# Designing a minibinder for a Streptomyces mycothiol-dependent enzyme

How can one small protein suit a surface where arginines, acidic groups and histidines lie among nonpolar side chains? Covering the nonpolar parts excludes water, but any charge buried along the way needs a partner. That is the problem posed by this site on a mycothiol-dependent enzyme of the maleylpyruvate isomerase family, from an unclassified Streptomyces.

Target sequence, possibly one domain of the enzyme: MRLNAVLDPFHESTERFIATVRTLSDAQIRQPSLVPPWTRGHTITHVARAGDSLCRLLAWARSVVETPQYSSMESRAAEIDAGAARPTAELVADVAAGADRFAEAVRALPEDAWQAEVRMRTGELRTPHTLVPARLRELEVHHADLAAGYGFADIPPAAAR

Starting minibinder, 79 residues: DDKAFLAMYYVVALQAFKPELSNVANVKDALAYLENSDNPLAQAFVKAYKEKGGVTKDDFKKLLDEFGLDEDEDFDDLI

The predicted pose of the binder on its target:
């Protein structure tokens, strides 16, 4: 697997997402997304925290020490709620920093760890090969959820794999 | 059409993990995209959705099989 072939679509999806978030005022951040009861701020915060949750699964694959996506569903919800009302600039910085962490985790994964099984919060066993496409789907779907003019027709084919 | 596949995936995944949200605006947008698509699988998906009020993971697998697609889908809990 060529890392650039995997990471380039990820960076492109992330930058499209951030570009849309930058168009939103602080007031618009607090308005509903297309997925009630989440506001746009909830959706953006989830995108950032979900990226870190996948980094924990990549670390699990690398170390063979269990690091689950979330410590609990209550902690997951609390992190989303805590971040939801932040200003646009802070949300952008959060997503951008998280993208750097995700890319680094992917680059740091040794060849033999790509086959290691980790457990998703749903209980499903997966390998890192499936987690990078899952991140792309999350970015594009939640981009559409923002109610900011981006829909399924706008998703590039490369990101829909 | 990879975008049609993602729209179908989204509808199925949301129904599987958050069934209380299956009629939200973004699901309607995904179905509208699929309905306007020239893709025969997308048309079959929309038809199945309208007939049953949804498309389960098993329904989706059957549709894929009918179109000769050997897809083993991992469904993410997106919310």
């Amino acid at each position: 697997m060529r890392l650039n072939a995997v990471l380039d679509p990820f960076h492109e999806s992330t930058e499209r997402f951030i570009a849309t978030v930058r168009t939103l005022s602080d007031a618009q951040i607090r308005q509903p997304s297309l997925v009630p009861p989440w506001t746009r701020g909830h959706t953006i915060t989830h995108v950032a925290r979900a990226g870190d949750s996948l980094c924990r699964l990549l670390a699990w694959a690398r170390s063979v020490v269990e690091t689950p996506q979330y410590s609990s569903m209550e902690s997951r919800a609390a992190e989303i709620d805590a971040g939801a009302a932040r200003p646009t600039a802070e949300l952008v910085a959060d997503v951008a920093a998280g993208a750097d962490r995700f890319a680094e985790a992917v680059r740091a994964l040794p060849e033999d760890a790509w086959q290691a099984e980790v457990r998703m919060r749903t209980g499903e066993l997966r390998t890192p090969h499936t987690l990078v496409p899952a991140r792309l789907r999350e970015l594009e779907v939640h981009h559409a959820d923002l109610a900011a003019g981006y829909g399924f027709a706008d998703i590039p084919p490369a990101a829909a794999r | 059409d990879d975008k049609a596949f993602l729209a179908m995936y989204y509808v199925v995944a949301l129904q599987a993990f958050k069934p209380e949200l299956s009629n939200v605006a973004n699901v309607k947008d995904a179905l509208a995209y699929l309905e306007n698509s020239d893709n025969p699988l997308a048309q079959a998906f929309v038809k199945a959705y309208k007939e049953k009020g949804g498309v389960t993971k098993d329904d989706f697998k059957k549709l894929l099989d009918e179109f000769g697609l050997d897809e083993d889908e991992d469904f993410d809990d997106l919310i």

Every structure and effect described here is computed, and no binding measurements are involved. Mutations always refer to the binder. Each trial is compared with the current lead, initially the starting design.

## Trial 1: p.Asp2Leu, p.Lys3Val, p.Leu6Met, p.Leu78Lys

Q: In the binder's first helix, Asp2 touches target Ala160 and Arg161, Lys3 hydrogen-bonds to target Ala153's backbone, and Leu6 meets target Arg137, Val141, Ile155 and Ala160. In the binder's tail, Leu78 rests on target Val141. Do these mutations favour binding or disfavour it?

A: They strongly disfavour predicted binding and are dropped. No reliable complex emerges. Losing Lys3's hydrogen bond or putting a charge against Val141 could be costly, but neither is tested alone.

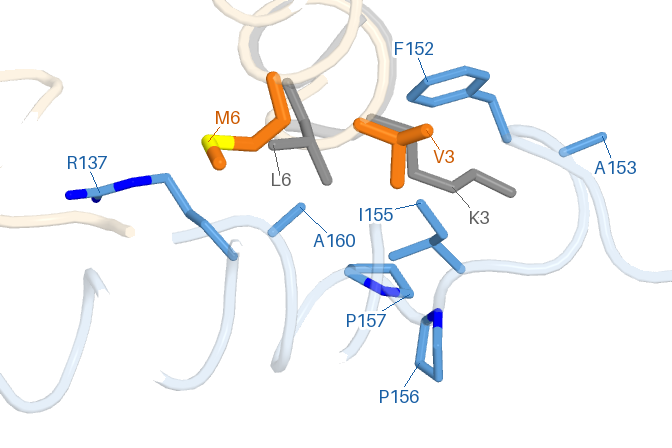
Mutations p.Lys3Val and p.Leu6Met are overlaid on the earlier pose near target Arg137, Phe152, Ala153 and Ile155, with old side chains gray, new ones orange and target residues blue. These views use one predicted model apiece and draw its polar contacts as dashes; a bond that most other predictions lack is treated as absent in the text.

## Trial 2: p.Asp2Val, p.Ala7Tyr

Q: Binder Asp2 touches target Ala160 and Arg161, while binder Ala7 sits against target Phe152. Is this pair likely to hurt the interaction?

A: Yes, it is predicted to hurt badly, so the lead stays. The binder's placement becomes uncertain. Tyrosine may be too bulky where alanine fitted, though valine could share the blame.

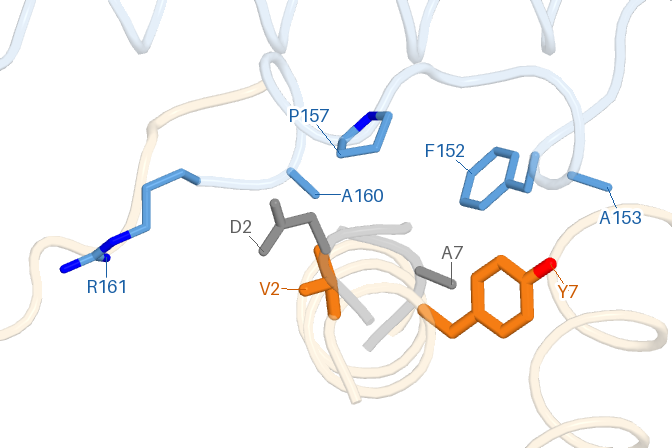
Mutations p.Asp2Val and p.Ala7Tyr are shown with target Phe152, Ala160 and Arg161.

## Trial 3: p.Asp76Ala

Q: Binder Asp76, in the tail, forms salt bridges with target Arg126 and Arg137. Would ordering the alanine variant give me a better binder?

A: No, a predicted equivalent, which is not adopted. Ala76 makes no lasting contact, while binder Tyr10 gains packing against target Asp145. The salt bridges may contribute little because water competes for the charges.

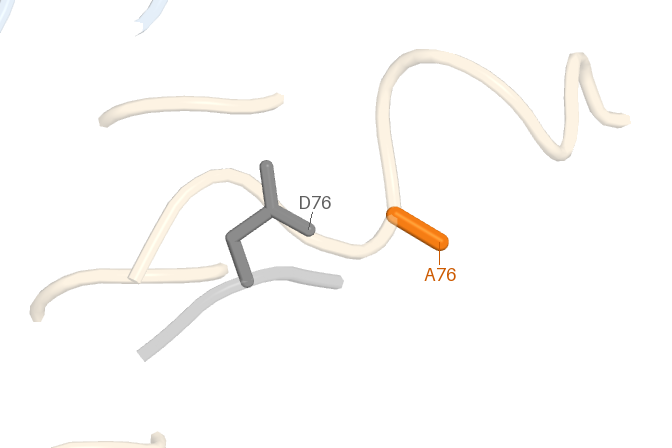
For p.Asp76Ala, the old binder is overlaid on the new pose, with no target residue close enough to draw.

## Trial 4: p.Lys3Glu, p.Ala7Ser, p.Asp74Ala, p.Asp77Thr

Q: Binder Lys3 and Ala7 meet target Ala153 and Phe152, respectively, and binder Asp74 and Asp77 pair with target Arg126 and Arg121. Is this variant better, worse or equivalent?

A: Much worse in the prediction, and it is discarded. It has no dependable pose. Reversing one charge, removing others and putting a hydroxyl beside Phe152 are all possible causes.

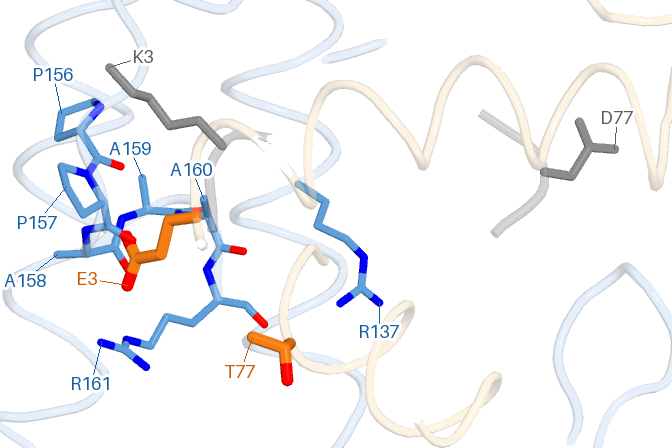
Mutations p.Lys3Glu and p.Asp77Thr are overlaid on the earlier pose, with target Arg137 and Pro156 through Arg161.

## Trial 5: p.Ala30Gly

Q: Binder Ala30, in the second helix, presses its methyl group against target Phe152. Should I prioritize glycine here?

A: No, predicted binding falls, so alanine stays. The complex is no longer modelled with confidence. Glycine removes the methyl contact and tends to loosen helices, and either could explain the loss.

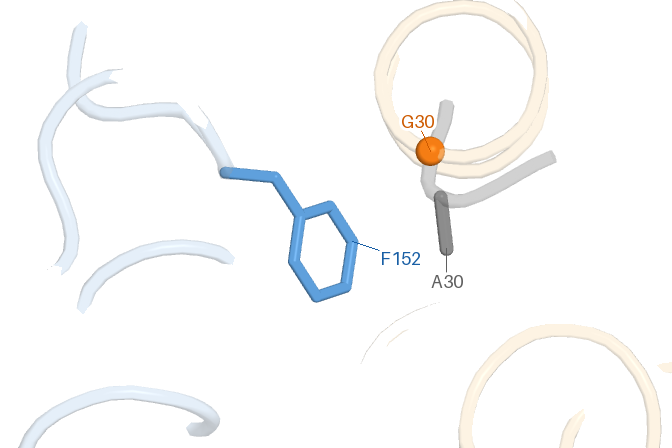
Mutation p.Ala30Gly is shown with target Phe152.

## Trial 6: p.Asp76Glu

Q: Binder Asp76 bridges target Arg126 and Arg137. Does the binder bind better with a longer acid there?

A: No, predicted binding is about the same, and the lead stands. Glu76 finds no stable partner, and some neighbouring tail packing lapses. As with alanine, the salt bridges appear dispensable.

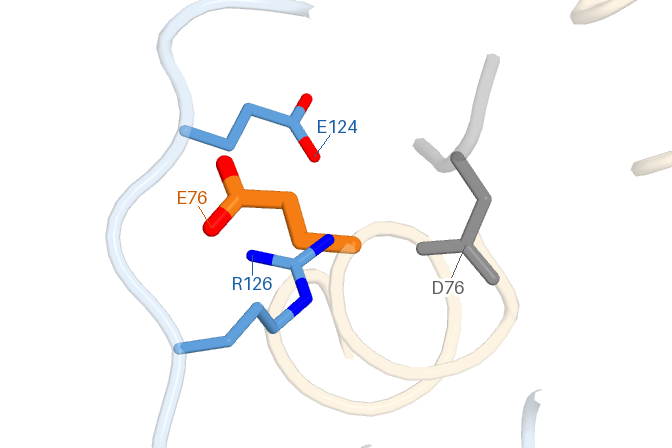
For p.Asp76Glu, the old binder is overlaid on the new pose beside target Glu124 and Arg126.

## Trial 7: p.Ala48Leu

Q: Binder Ala48, in the third helix, has no regular contact with the target. Does leucine favour binding or disfavour it?

A: Neither, the prediction suggests, so it is left out. Leu48 also stays clear of the target, presumably leaving its extra bulk nothing to contribute.

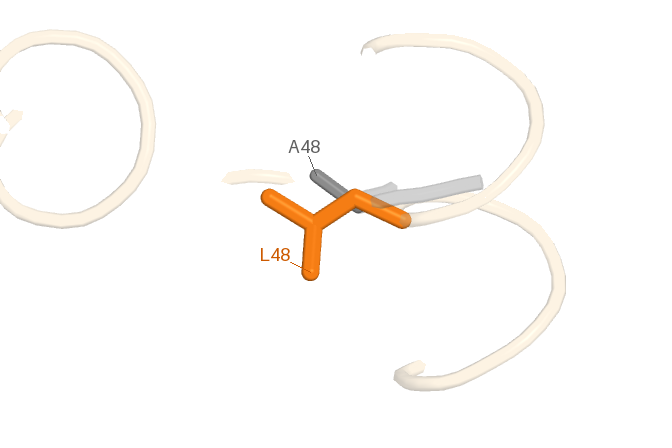
Mutation p.Ala48Leu is shown, with no target residue near enough to draw.

## Trial 8: p.Ile79Val

Q: The binder's last residue, Ile79, nestles against target Val35 and Trp38, and its backbone hydrogen-bonds to target Arg76 and Arg121. Is shortening it likely to hurt?

A: No, the predicted interaction probably stays the same, and isoleucine is retained. Val79 only grazes Arg121. The contacts do not explain why losing so much costs so little.

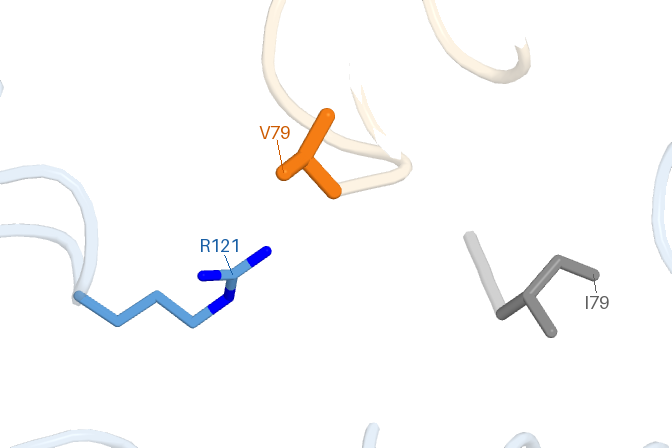
For p.Ile79Val, the old binder is overlaid on the new pose beside target Arg121.

## Trial 9: p.Asp2Glu

Q: Binder Asp2 lies against target Ala160 and Arg161. Would ordering the glutamate variant give me a better binder?

A: No, an equivalent one by prediction, so the lead is unchanged. Glu2 keeps the same partners, as might be expected of a similar acid, and gains and losses elsewhere apparently cancel.

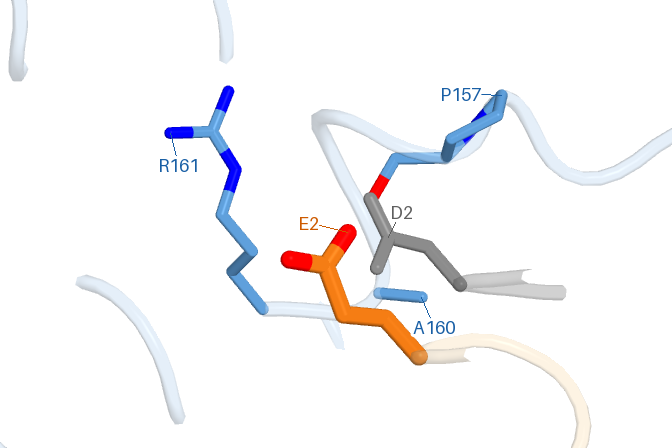
Mutation p.Asp2Glu is shown with target Pro157, Ala160 and Arg161.

## Trial 10: p.Asp2Tyr

Q: Here an aromatic ring replaces binder Asp2 beside target Ala160 and Arg161. Is that better, worse or equivalent?

A: It is predicted to be far better and becomes the current lead. Tyr2 reaches target Leu136, Ile155 and Ala158, and binder Tyr9 gains a hydrogen bond to target Arg137. The ring probably covers this nonpolar patch better than either acid, though simply shedding the charge may also help.

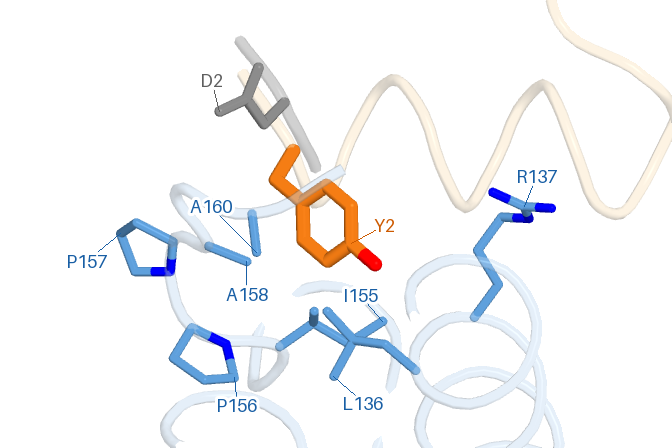
Mutation p.Asp2Tyr is shown with target Leu136, Ile155, Pro157 and Ala158.

## Trial 11: p.Val24Arg, p.Asp74Asn, p.Asp77Pro, p.Leu78Asn

Q: Binder loop residue Val24 touches target Val35 and Pro36. In the tail, Asp74 pairs with target Arg126, Asp77 binds target Arg121, and Leu78's backbone hydrogen-bonds to target His46 and His142. Should I prioritize this set?

A: No, predicted binding falls steeply, and the set is dropped. No trustworthy pose remains. Polar groups replace nonpolar ones at 24 and 78, and proline may distort the tail, but the effects cannot be separated.

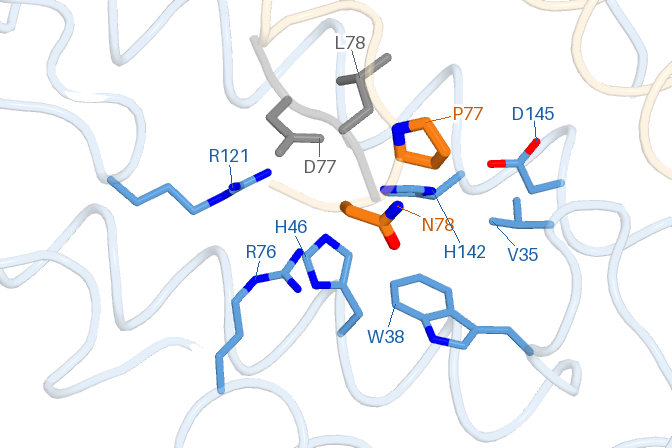
Mutations p.Leu78Asn and p.Asp77Pro are shown with target His46, Arg76, Arg121 and His142.

## Trial 12: p.Leu6Thr, p.Leu21Ile, p.Ala25Thr, p.Glu73Met

Q: Binder Leu6 contacts target Arg137, Glu140 and Ile155, and binder Leu21 brushes target Val35 and Pro36. Binder Ala25 meets target Leu34, while binder Glu73 pairs with target Arg161. Does this variant bind better?

A: No, far worse by prediction, so the lead holds. The docking is uncertain. Threonine may underfill Leu6's space, although any of these mutations could contribute.

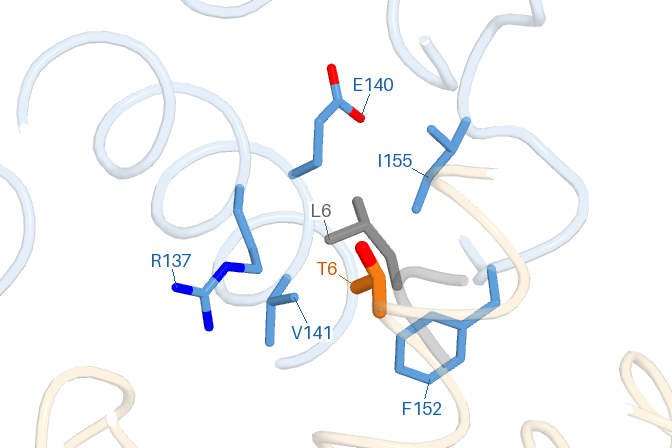
Mutation p.Leu6Thr is shown with target Arg137, Glu140, Val141 and Ile155.

## Trial 13: p.Asp29Val, p.Asp74Asn

Q: Binder Asp29, in the second helix, skims target Leu34 and Phe152. Binder Asp74 pairs with target Arg126 but lies near the like-charged target Glu124. Does removing both acids favour binding or disfavour it?

A: It favours predicted binding, and both mutations join the lead. Val29 packs against Leu34, while Asn74 still touches Arg126 without the salt bridge. Better nonpolar contact and less repulsion are both plausible reasons. Asn74 also appears in trial 11, so it cannot be judged by either combination alone.

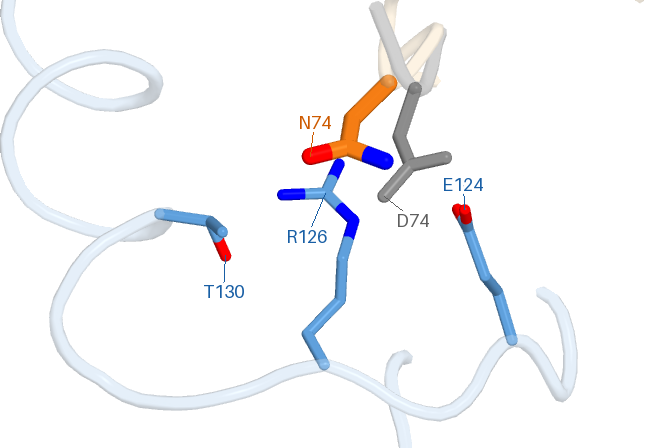
Mutation p.Asp74Asn is shown with target Glu124, Arg126 and Thr130.

## Trial 14: p.Leu21His

Q: Binder Leu21, in a loop, makes only glancing contact with target Val35 and Pro36. Is histidine likely to hurt?

A: Yes, the predicted loss is large, and leucine stays. His21 still brushes Pro36, while binder Tyr9 loses its hydrogen bond to target Arg137. The local contacts hardly explain the drop, so leucine may help shape the binder's loop.

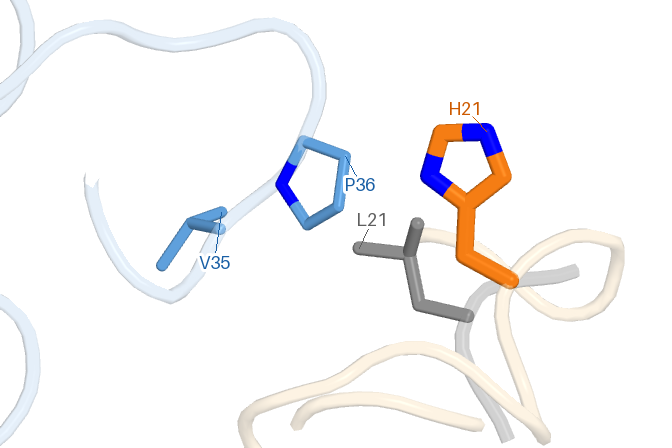
Mutation p.Leu21His is shown with target Val35 and Pro36.

## Trial 15: p.Tyr2Ala, p.Ala25Pro, p.Tyr33Phe, p.Leu78Phe

Q: Binder Tyr2 covers target Ile155, Pro157 and Ala158. Binder Ala25 touches target Leu34, binder Tyr33 meets target Phe152 and Ala153, and binder Leu78 rests on target Glu138 and Val141. Would ordering this variant give me a better binder?

A: Yes, a better one by prediction, and all four mutations carry forward. Ala2 retains only faint contact, and Phe33 keeps tyrosine's partners. Pro25 adds target Pro36, while Phe78 adds target Arg137 and preserves the backbone bonds to target His46 and His142. This extra packing may offset the loss of Tyr2's ring, but no single mutation can be credited.

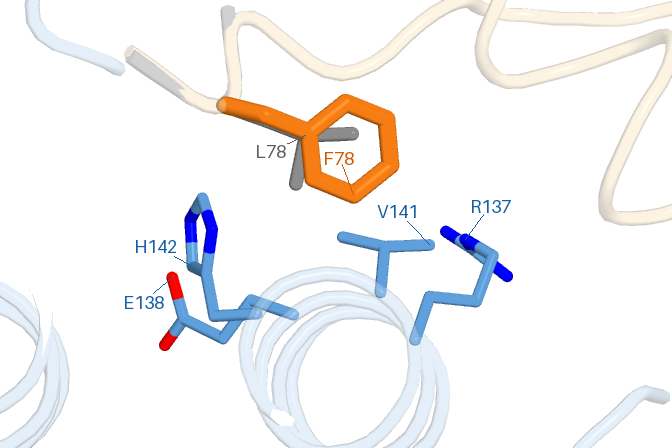
Mutation p.Leu78Phe is shown with target Arg137, Glu138, Val141 and His142.

## Trial 16: p.Leu6Phe, p.Tyr10Ala, p.Asn74Tyr, p.Asp77Gln

Q: Binder Leu6 lies among target Arg137, Val141, Ile155 and Ala160, and binder Tyr10 hydrogen-bonds to target Asp145. Binder Asn74 touches target Glu124, and binder Asp77 pairs with target Arg121. Is this variant better, worse or equivalent?

A: It is predicted to be much worse and is discarded. The binder shifts: Phe6 spreads onto target Glu140 and Phe152, Ala10 loses Asp145, and Tyr74 and Gln77 make no lasting contact. Broader packing at 6 apparently cannot make up for the lost polar partners.

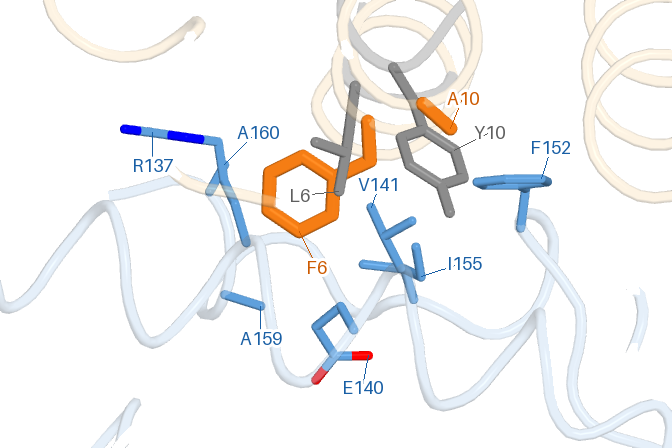
Mutations p.Leu6Phe and p.Tyr10Ala are shown with target Arg137, Glu140, Val141 and Phe152.

## The resulting design

The best design comes from trial 15 and carries p.Asp2Ala, p.Ala25Pro, p.Asp29Val, p.Tyr33Phe, p.Asp74Asn and p.Leu78Phe. It is predicted to bind far better than the start, with a confidently modelled interface.

Final sequence: DAKAFLAMYYVVALQAFKPELSNVPNVKVALAFLENSDNPLAQAFVKAYKEKGGVTKDDFKKLLDEFGLDEDENFDDFI

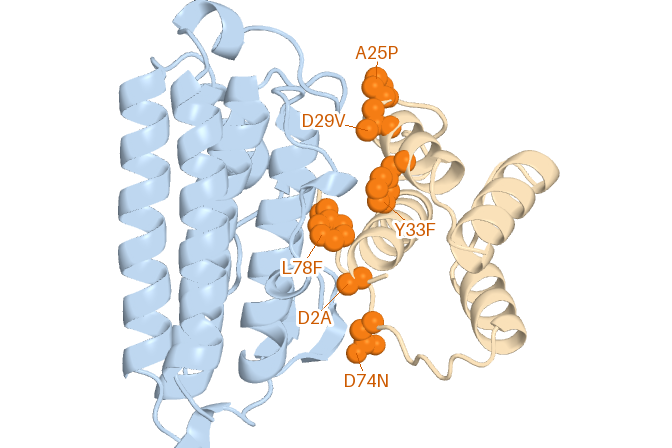
The whole final complex shows the target in pale blue, the binder in pale orange and side chains differing from the start as orange spheres.

## What this target wants from a binder

The predictions favour nonpolar cover for target Val141, Phe152 and Ile155, supplied by binder Leu6, Ala7, Tyr10, Ala30 and Phe33. Binder Lys3 and Tyr10 add hydrogen bonds to target Ala153 and Asp145. Around target Leu34 and Pro36, the favoured design uses nonpolar Val24, Pro25 and Val29, with Leu21 nearby.

In the binder's tail, the predictions favour keeping Asp77 opposite target Arg121 and a large nonpolar residue at 78, its backbone bonded to target His46 and His142. Neutral Asn74 sits beside target Glu124. Positions 48, 76 and 79 tolerate the replacements tried. At position 2, tyrosine outperforms aspartate in the prediction, yet alanine serves in the final combination.

The clearest things to avoid are glycine at 30 and histidine at 21, each predicted to weaken binding on its own. Polar side chains at 24 or 78, bulk at 7, and replacing Lys3, Leu6, Tyr10 or Asp77 also call for caution, although that evidence comes only from combined mutations.